Antibody Fv variants against a Deinococcus DUF3107 domain-containing protein

The target was a DUF3107 domain-containing protein from Deinococcus: MTTKLRIIQIDREEIVIKAATDQVIAEAREAMTSAQGVLTLEKKGWVYHLAGRHIIRLEVEHEDEQDEQKA

The starting Fv, with heavy (HC) and light (LC) chains each numbered sequentially: VH: QVQLQQSGPRLVRPSQTLSLTCAISGDSINKRHFDQSWIRQSPSRGLEWLGRTNARDDDWDDYAVSVKSRITVNPDTSRNQFTLQLNSVTPEDTALYYCARVNTSLGGLGIAFDYWGQGTLVTVSS VL: QSALTQPASVSGSPGQSITISCTGTSSDGVFYDEVSWYQQHPDKAPKVLLYEVSKRPSGVSSRFSGSKSGNTASLTISGLQAEDQADYHCSSSLSFGRYVFGGGTKLTVL

Co-folded model of the target and the binder:
């Protein structure tokens, strides 16, 4: 089972983590709980520091690995 | 002025791959707050969204559950175009295919498909 | 199941008002604040009429208005005109950034 995390920001840009760990999801939720919260992600050679106050929604989808593992 | 121009074959045999191209003029396909989609229309199912790309992050690209096992949408930023590939087609895939753009800047999520291609009627028949 | 249901057809006389509904279910995952409406004349691509339930793009007549209640969005066309005869489609977002269309409604102007 893989878990997709979709992070929607106040400017409507989205960051998708295709195989998010439980730790990353928990860190995203925690970053949203305070005005000073920061979520740190690494993606495609960049390290992102997202202000939690600029995240408006998290979407968590659990996917069947059958189709994803064929690639 | 933004225009979406479609191209591709209009007859495809069962079990083959349907391939369509959408070329965008007047704007860049990798611009922030825009995504590109394929939508098809048939008398029996009406309009049906198939998949999308924002041309910046392929992890964001996604597909309708009904076709997810057979479909790929691929951007080509150097040509400012994107393609639909639908594998293993059957007569049930006969439809009028559109490419379209969503503009998500200013005012909300999934605002609207604001520009559409001219449509390509694809028949799947032996 | 996650499809939006529209009446197959509606009709009205010139000058009247008509309303087209777009109804989902409580479990469909649809974001009803993000409903958009499209007009499609024969042999043409759809054209956006409304987005975010009730907002009109520039160039769309104020005769087109939208509302929502619960799992139902509505498009109202006032002052019906012959050129309003077309197919009308609703659309919205699902969770995870996917999109869904209603089944479409054919409007006949009598």
């Amino acid at each position: 089972m893989t878990t997709k995390l979709r992070i929607i920001q106040i400017d409507r840009e989205e960051i998708v983590i295709k195989a998010a760990t439980d730790q990353v999801i928990a860190e995203a939720r925690e970053a949203m709980t305070s005005a000073q919260g920061v979520l740190t992600l690494e993606k495609k050679g960049w390290v992102y520091h997202l202000a939690g106050r600029h995240i408006i929604r998290l979407e968590v989808e659990h996917e069947d690995e059958q189709d994803e593992q064929k690639a | 002025q933004v225009q979406l121009q479609q191209s591709g074959p209009r007859l495809v045999r069962p079990s083959q791959t349907l391939s369509l191209t959408c070329a965008i003029s007047g704007d860049s396909i990798n611009k922030r707050h825009f995504d590109q989609s394929w939508i098809r229309q048939s008398p029996s199912r009406g309009l049906e969204w198939l998949g999308r790309t924002n041309a910046r992050d392929d992890d964001w690209d996604d597909y309708a559950v009904s076709v997810k096992s057979r479909i790929t949408v691929n951007p080509d930023t150097s040509r400012n175009q994107f393609t639909l590939q639908l594998n293993s087609v059957t007569p049930e895939d006969t439809a009028l295919y559109y490419c379209a753009r969503v503009n998500t800047s200013l005012g909300g999520l999934g605002i609207a498909f604001d520009y559409w291609g001219q449509g390509t009627l694809v028949t799947v028949s032996s | 199941q996650s499809a939006l249901t529209q009446p197959a057809s509606v009709s009205g006389s010139p000058g009247q008002s008509i309303t087209i509904s777009c109804t989902g279910t409580s479990s469909d995952g649809v974001f009803y604040d993000e409903v958009s409406w499209y007009q499609q004349h024969p042999d043409k691509a759809p054209k956006v009429l409304l987005y975010e339930v009730s907002k009109r793009p520039s160039g769309v007549s104020s005769r087109f208005s939208g509302s929502k209640s619960g799992n139902t969005a509505s498009l109202t066309i006032s002052g019906l005109q012959a050129e309003d005869q077309a197919d009308y489609h609703c659309s919205s977002s699902l969770s995870f950034g996917r999109y869904v269309f209603g089944g479409g409604t054919k409007l006949t102007v009598l």

All structures were modelled, and every verdict on binding came from a computed rating of the interface, not a measurement.

The first variant carried HC Arg56→Asn/LC Phe96→Asp. HC Arg56 had no regular partner, while LC Phe96 in CDR-L3 lay against target Glu59, Val60 and Glu61, its backbone hydrogen-bonded to Glu59. The pair was predicted to impair binding, so the starting Fv remained the reference. No reliable pose emerged, but an aspartate between two glutamates would plausibly be repelled.

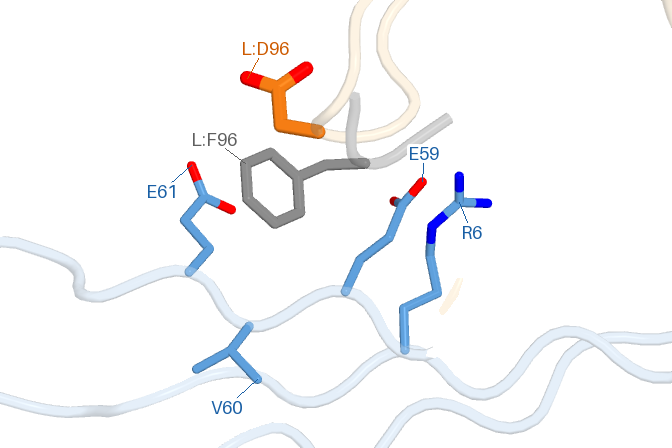
LC Phe96→Asp overlaid on the reference pose near target Glu59 and Glu61, with the old side chain gray, the new one orange and target residues blue. Dashes in these pictures mark polar contacts in a single prediction; the text counts only contacts that most of the models share.

In HC Arg32→Ile/Asp57→Phe/Leu109→Pro, the original arginine had formed a salt bridge with target Glu13, the aspartate had bridged target Lys43 and Lys44, and the leucine had rested on target Arg12. This variant was inferior by the score. Its placement was uncertain, though removing charge pairs from two loops may have contributed.

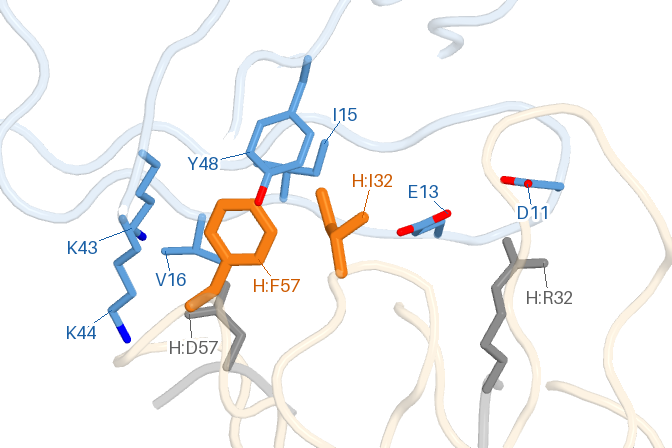
HC Asp57→Phe and Arg32→Ile with target Glu13, Lys43 and Lys44.

HC Arg32→His/LC Phe31→Tyr changed the same partner of target Glu13, along with a CDR-L1 ring that only grazed target Arg57 and Glu59. The mutations were predicted to be helpful, and the variant became the reference. HC His32 hydrogen-bonded to Glu13, and LC Tyr31 settled against Arg57 and Glu59, hydrogen-bonding to the latter. Elsewhere, HC Arg52 and Asp62 gained salt bridges to target Glu14 and Arg6, respectively, and HC Thr104 met target Arg12. The added hydroxyl probably suited this charged patch, although neither mutation was tested alone.

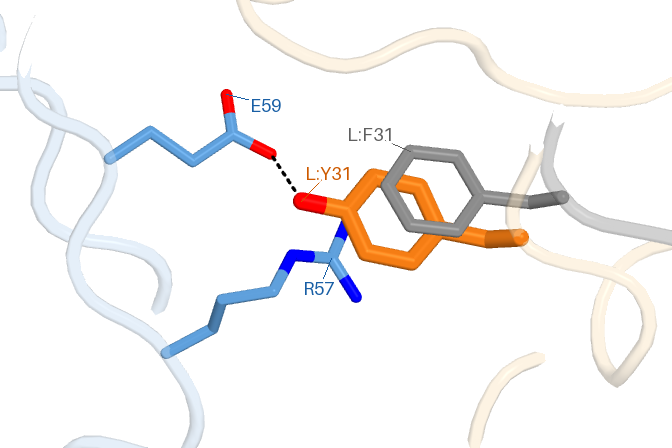
LC Phe31→Tyr beside target Arg57 and Glu59.

Next came HC Asp59→Asn/HC Thr104→Gly/LC Glu34→Leu. HC Asp59 had touched target Lys18 and paired with Lys43, HC Thr104 had contacted target Arg12, and LC Glu34 had bridged target Arg12 and Arg57. The combination was predicted to be harmful. Modelling gave no dependable complex, but neutralizing two acids that faced basic residues was a likely cost.

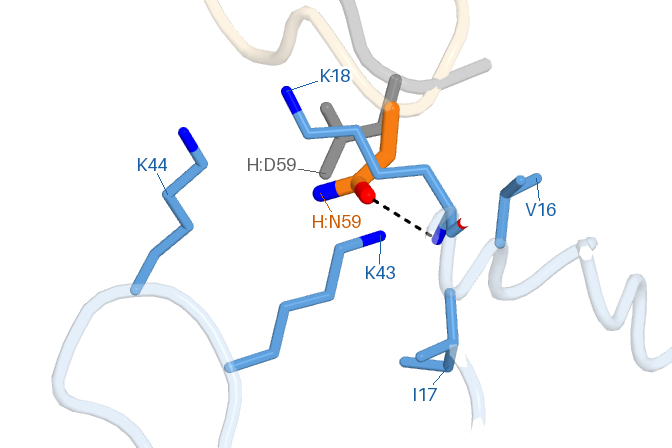
HC Asp59→Asn near target Lys18, Lys43 and Lys44.

HC His33→Phe/Asp35→Tyr altered CDR-H1, where the histidine lay against target Asp11 and hydrogen-bonded to its backbone, and the aspartate had no lasting contact. By the score, the variant was far inferior. It could not be positioned with confidence, so contacts offered no explanation.

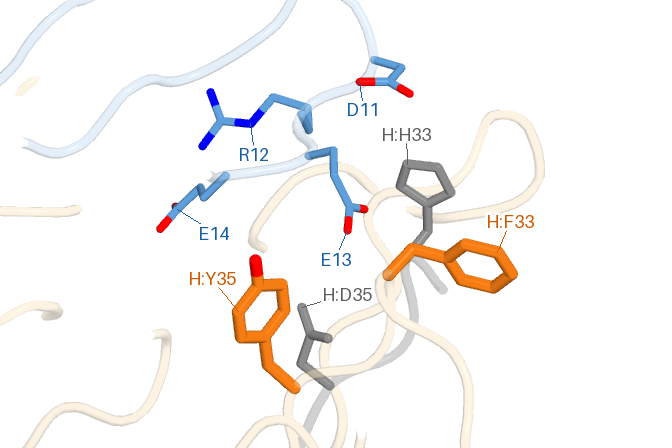
HC His33→Phe/Asp35→Tyr overlaid on the reference pose beside target Asp11 through Glu14.

HC Asp35→Tyr/Trp60→Lys combined the same tyrosine mutation with replacement of a CDR-H2 tryptophan that had leaned on and hydrogen-bonded to target Glu14. This pair was predicted to improve binding greatly and was carried forward in the new reference. HC Lys60 formed a salt bridge with target Glu13, lay along Glu14 and hydrogen-bonded to its backbone, whereas HC Tyr35 only brushed Glu14. LC Glu52, Ser95 and Phe96 gained contacts with target Arg12, Glu59 and Lys4, respectively, while HC His33 left target Asp11 and HC Asp62 left target Arg6. A positive charge beside two glutamates seemed the likeliest benefit, though the lysine was not tested separately.

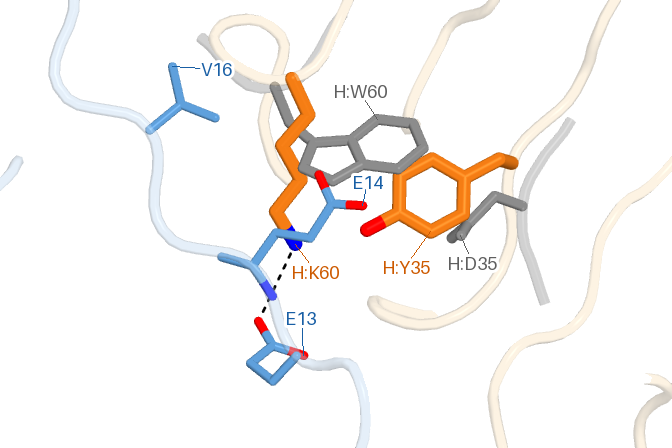
HC Asp35→Tyr/Trp60→Lys with target Glu13, Glu14 and Val16.

HC His33→Asp/Leu106→Ser replaced a histidine now resting on target Glu13 and a CDR-H3 leucine with no consistent partner. The changes were predicted to be harmless but brought no gain, and the reference stood. Neither new residue engaged the target, and HC Lys60 lost its hydrogen bond to the target backbone, suggesting that this bond and the histidine contact were dispensable.

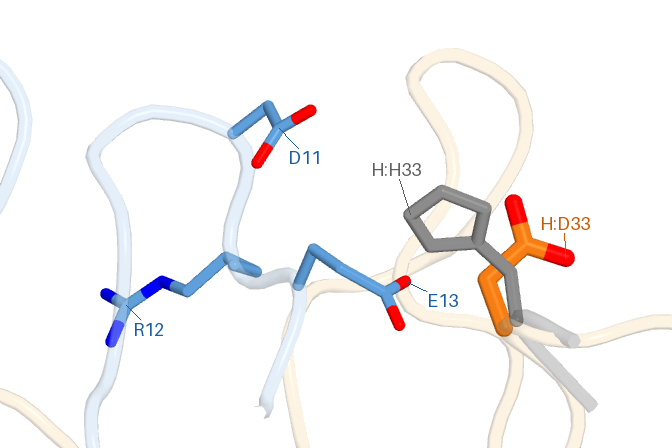
HC His33→Asp near target Asp11, Arg12 and Glu13.

Before LC Glu52→Ser/Ser95→Asn/Phe96→His, the glutamate had paired with target Arg12, the serine had touched target Glu59, and the phenylalanine had covered target Lys4 through Arg6 and Glu59 through Glu61. The set was predicted to be very harmful. LC Ser52 lost the salt bridge, LC Asn95 made only glancing contacts, and LC His96 kept just the backbone hydrogen bond to Glu59 and contact with Glu61. Both the missing charge pair and the reduced coverage of two strands probably mattered.

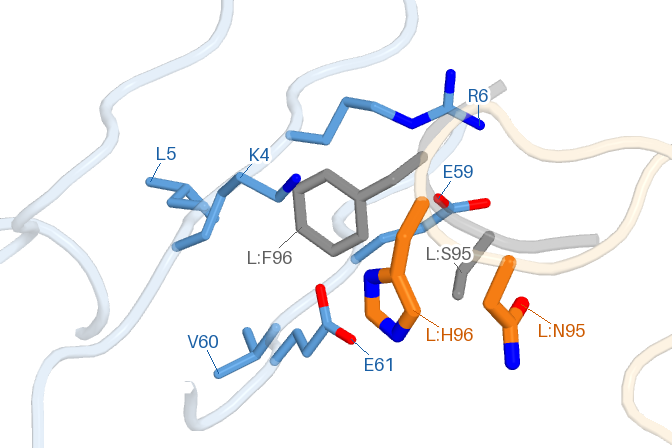
LC Ser95→Asn/Phe96→His against target Lys4 through Arg6 and Glu59 through Glu61.

HC Asp59→Ile/LC Tyr31→Trp followed. The aspartate by now touched target Val16 and Lys18 and bridged Lys43 and Lys44, while the tyrosine held target Arg57 and Glu59. Predicted binding was severely impaired. No trustworthy pose was obtained, but isoleucine cannot form salt bridges and tryptophan lacks the tyrosine hydroxyl, either of which could have been costly.

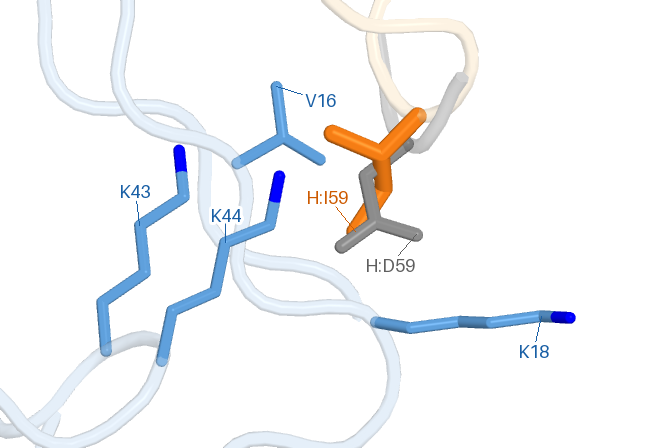
HC Asp59→Ile among target Val16, Lys18, Lys43 and Lys44.

HC Lys60→Arg/LC Glu34→Gln/LC Phe96→Gln changed the salt-bridge partners of target Glu13 and Arg12, respectively, and the ring spanning two target strands. The result was markedly inferior by the score. HC Arg60 reproduced the lysine's contacts, but LC Gln34 scarcely reached Arg12. LC Gln96 made backbone hydrogen bonds to target Arg6 and Glu59 yet packed only against Glu61. The light-chain losses therefore seemed the more likely cause.

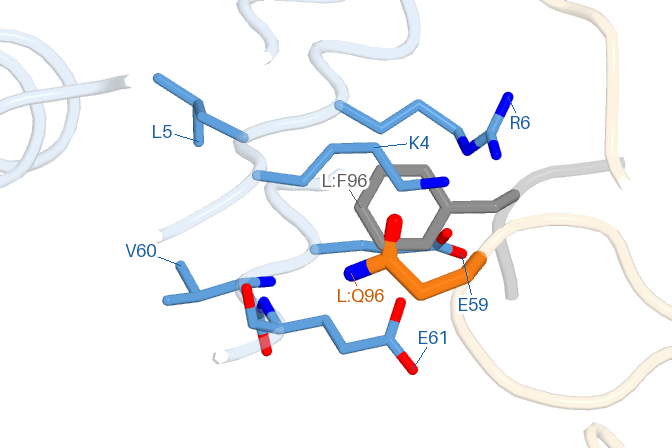
LC Phe96→Gln with target Lys4, Arg6, Glu59 and Glu61.

Another variant, HC Asp59→Tyr/LC Tyr31→Arg/LC Glu34→Gln, replaced the acid at target Lys43 and Lys44, the ring at target Arg57 and Glu59, and the acid at target Arg12. It was predicted to impair binding substantially. The pose shifted, with HC Tyr59 lying against the lysines without salt bridges, LC Arg31 sitting beside the like-charged Arg57, and LC Gln34 disengaged. New contacts with target Arg6 and Ile8 apparently could not offset the poorer charge matching.

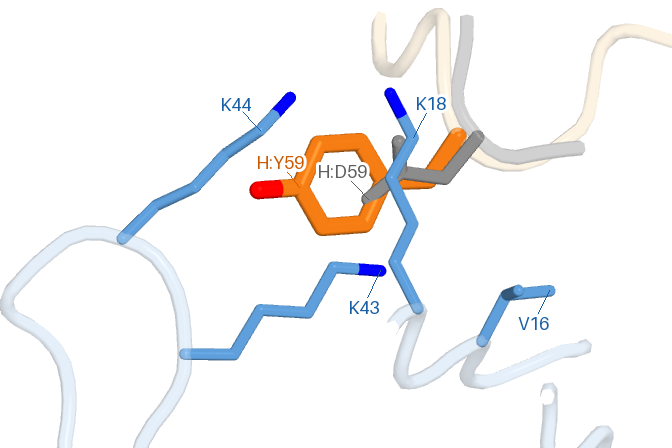
HC Asp59→Tyr beside target Val16, Lys18, Lys43 and Lys44.

HC Asp59→Phe/LC Glu34→Tyr put aromatic rings in place of the acids that paired with target Lys43 and Lys44 and with target Arg12. These mutations were predicted to be highly harmful. The binding geometry was unresolved, but the outcome fitted a preference for negative charge at one or both positions.

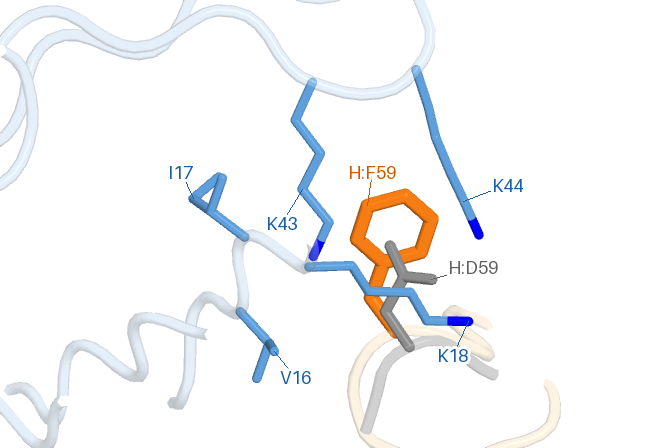
HC Asp59→Phe near target Val16, Lys18, Lys43 and Lys44.

HC His32→Pro/HC Tyr35→Leu/LC Ser95→Leu involved a histidine hydrogen-bonded to target Glu13, a tyrosine skimming target Glu14 and a serine against target Glu59. The variant was inferior to the reference by the score. HC Pro32 lost the hydrogen bond, HC Leu35 made no stable contact, and LC Leu95 still touched Glu59. HC His33 also slipped off Glu13 and HC Lys60 lost its bond to the Glu14 backbone, so proline may have disturbed CDR-H1 and its surroundings.

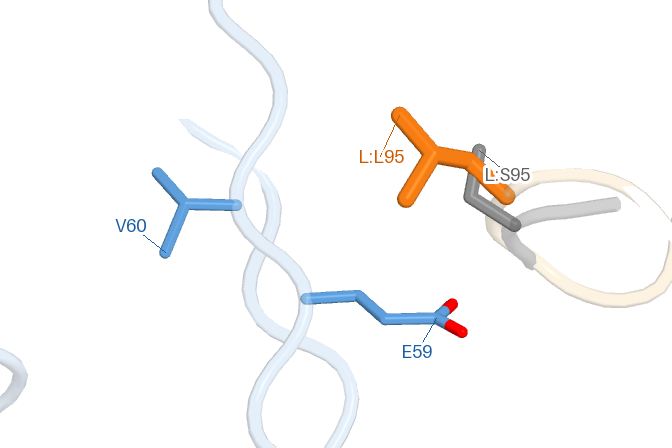
LC Ser95→Leu next to target Glu59 and Val60.

HC Asp59→Glu/LC Glu52→Gln lengthened the acid that bridged target Lys43 and Lys44 and neutralized the one paired with target Arg12. Together they were predicted to impair binding. HC Glu59 kept its salt bridge to Lys43 but lost target Lys44 and Val16, and LC Gln52 hardly met Arg12, although HC Tyr35 gained contact with target Glu14. Side-chain length at the first site, charge at the second, or both may have been responsible.

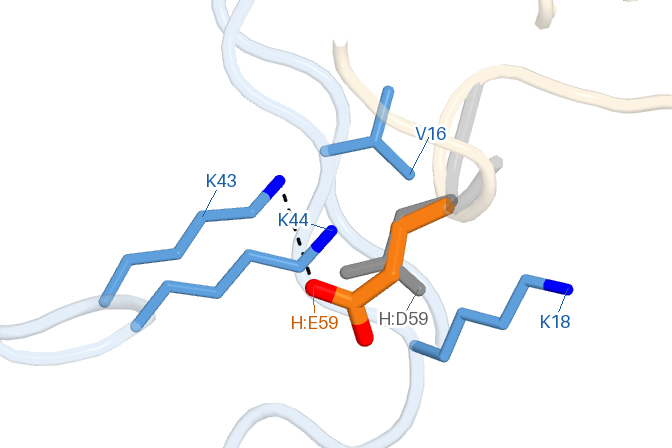
HC Asp59→Glu with target Val16, Lys18, Lys43 and Lys44.

HC His32→Arg/His33→Phe/Ile111→Tyr replaced both histidines contacting target Glu13 and a CDR-H3 isoleucine at the edge of target Arg12. Superior by the score, this variant became the reference. HC Phe33 spread across target Asp11, Arg12 and Glu13, and HC Tyr111 lay against Arg12, while HC Arg32 made only light contact. LC Glu34 lost its salt bridge to Arg12, and HC Asp62 no longer sat near the like-charged target Glu61. Aromatic packing around the arginine plausibly helped. HC Phe33 had also appeared in a far inferior variant, so its value may depend on its neighbors.

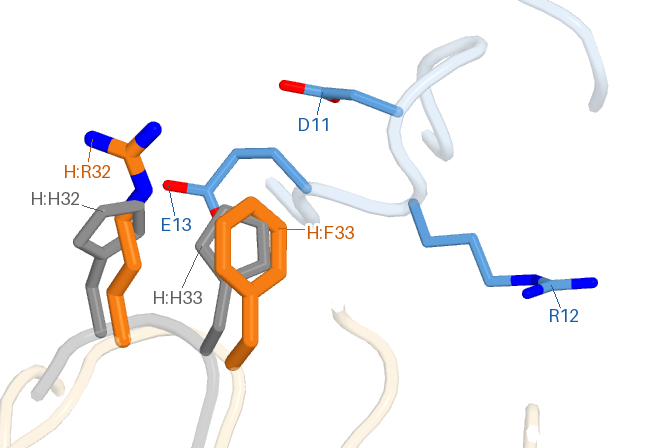
HC His32→Arg/His33→Phe beside target Asp11, Arg12 and Glu13.

That variant was the best overall and was predicted to bind far better than the start, with a confidently modelled interface. Its net mutations were HC His33→Phe/Asp35→Tyr/Trp60→Lys/Ile111→Tyr and LC Phe31→Tyr: VH: QVQLQQSGPRLVRPSQTLSLTCAISGDSINKRFFYQSWIRQSPSRGLEWLGRTNARDDDKDDYAVSVKSRITVNPDTSRNQFTLQLNSVTPEDTALYYCARVNTSLGGLGYAFDYWGQGTLVTVSS VL: QSALTQPASVSGSPGQSITISCTGTSSDGVYYDEVSWYQQHPDKAPKVLLYEVSKRPSGVSSRFSGSKSGNTASLTISGLQAEDQADYHCSSSLSFGRYVFGGGTKLTVL

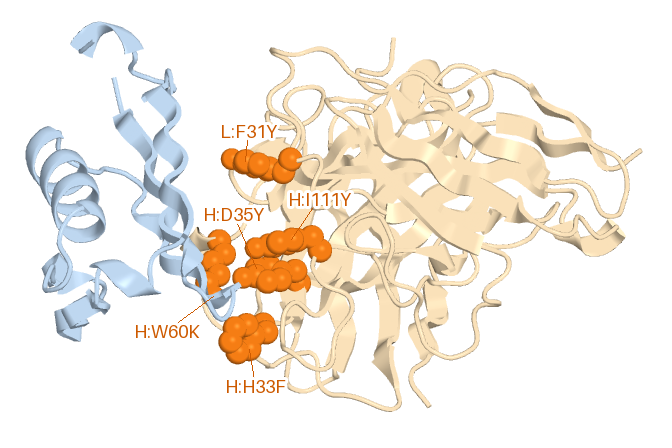
The whole final complex, with the target pale blue, the binder pale orange and side chains that differ from the start as orange spheres.

The predictions favored a binder that matched the target's charges patch by patch. Acids at HC 57, 58 and 59 faced target Lys43 and Lys44, and glutamates at LC 34 and 52 faced target Arg57 and Arg12. Basic HC Lys60, HC Arg52 and LC Arg98 answered target Glu13, Glu14 and Glu61, while framework HC Asp62 and Lys68 paired with target Lys4 and Glu63. Aromatic rings supplied much of the packing: LC Phe96 across two strands, LC Tyr31 at target Arg57 and Glu59, and HC Phe33 and Tyr111 around target Arg12.

The predictions disfavored variants that replaced HC Asp59, even with glutamate, neutralized LC Glu34 or Glu52, put a polar residue at LC 96, or exchanged LC Tyr31 for tryptophan or arginine. Because every variant combined mutations, these preferences for individual positions remained inferences.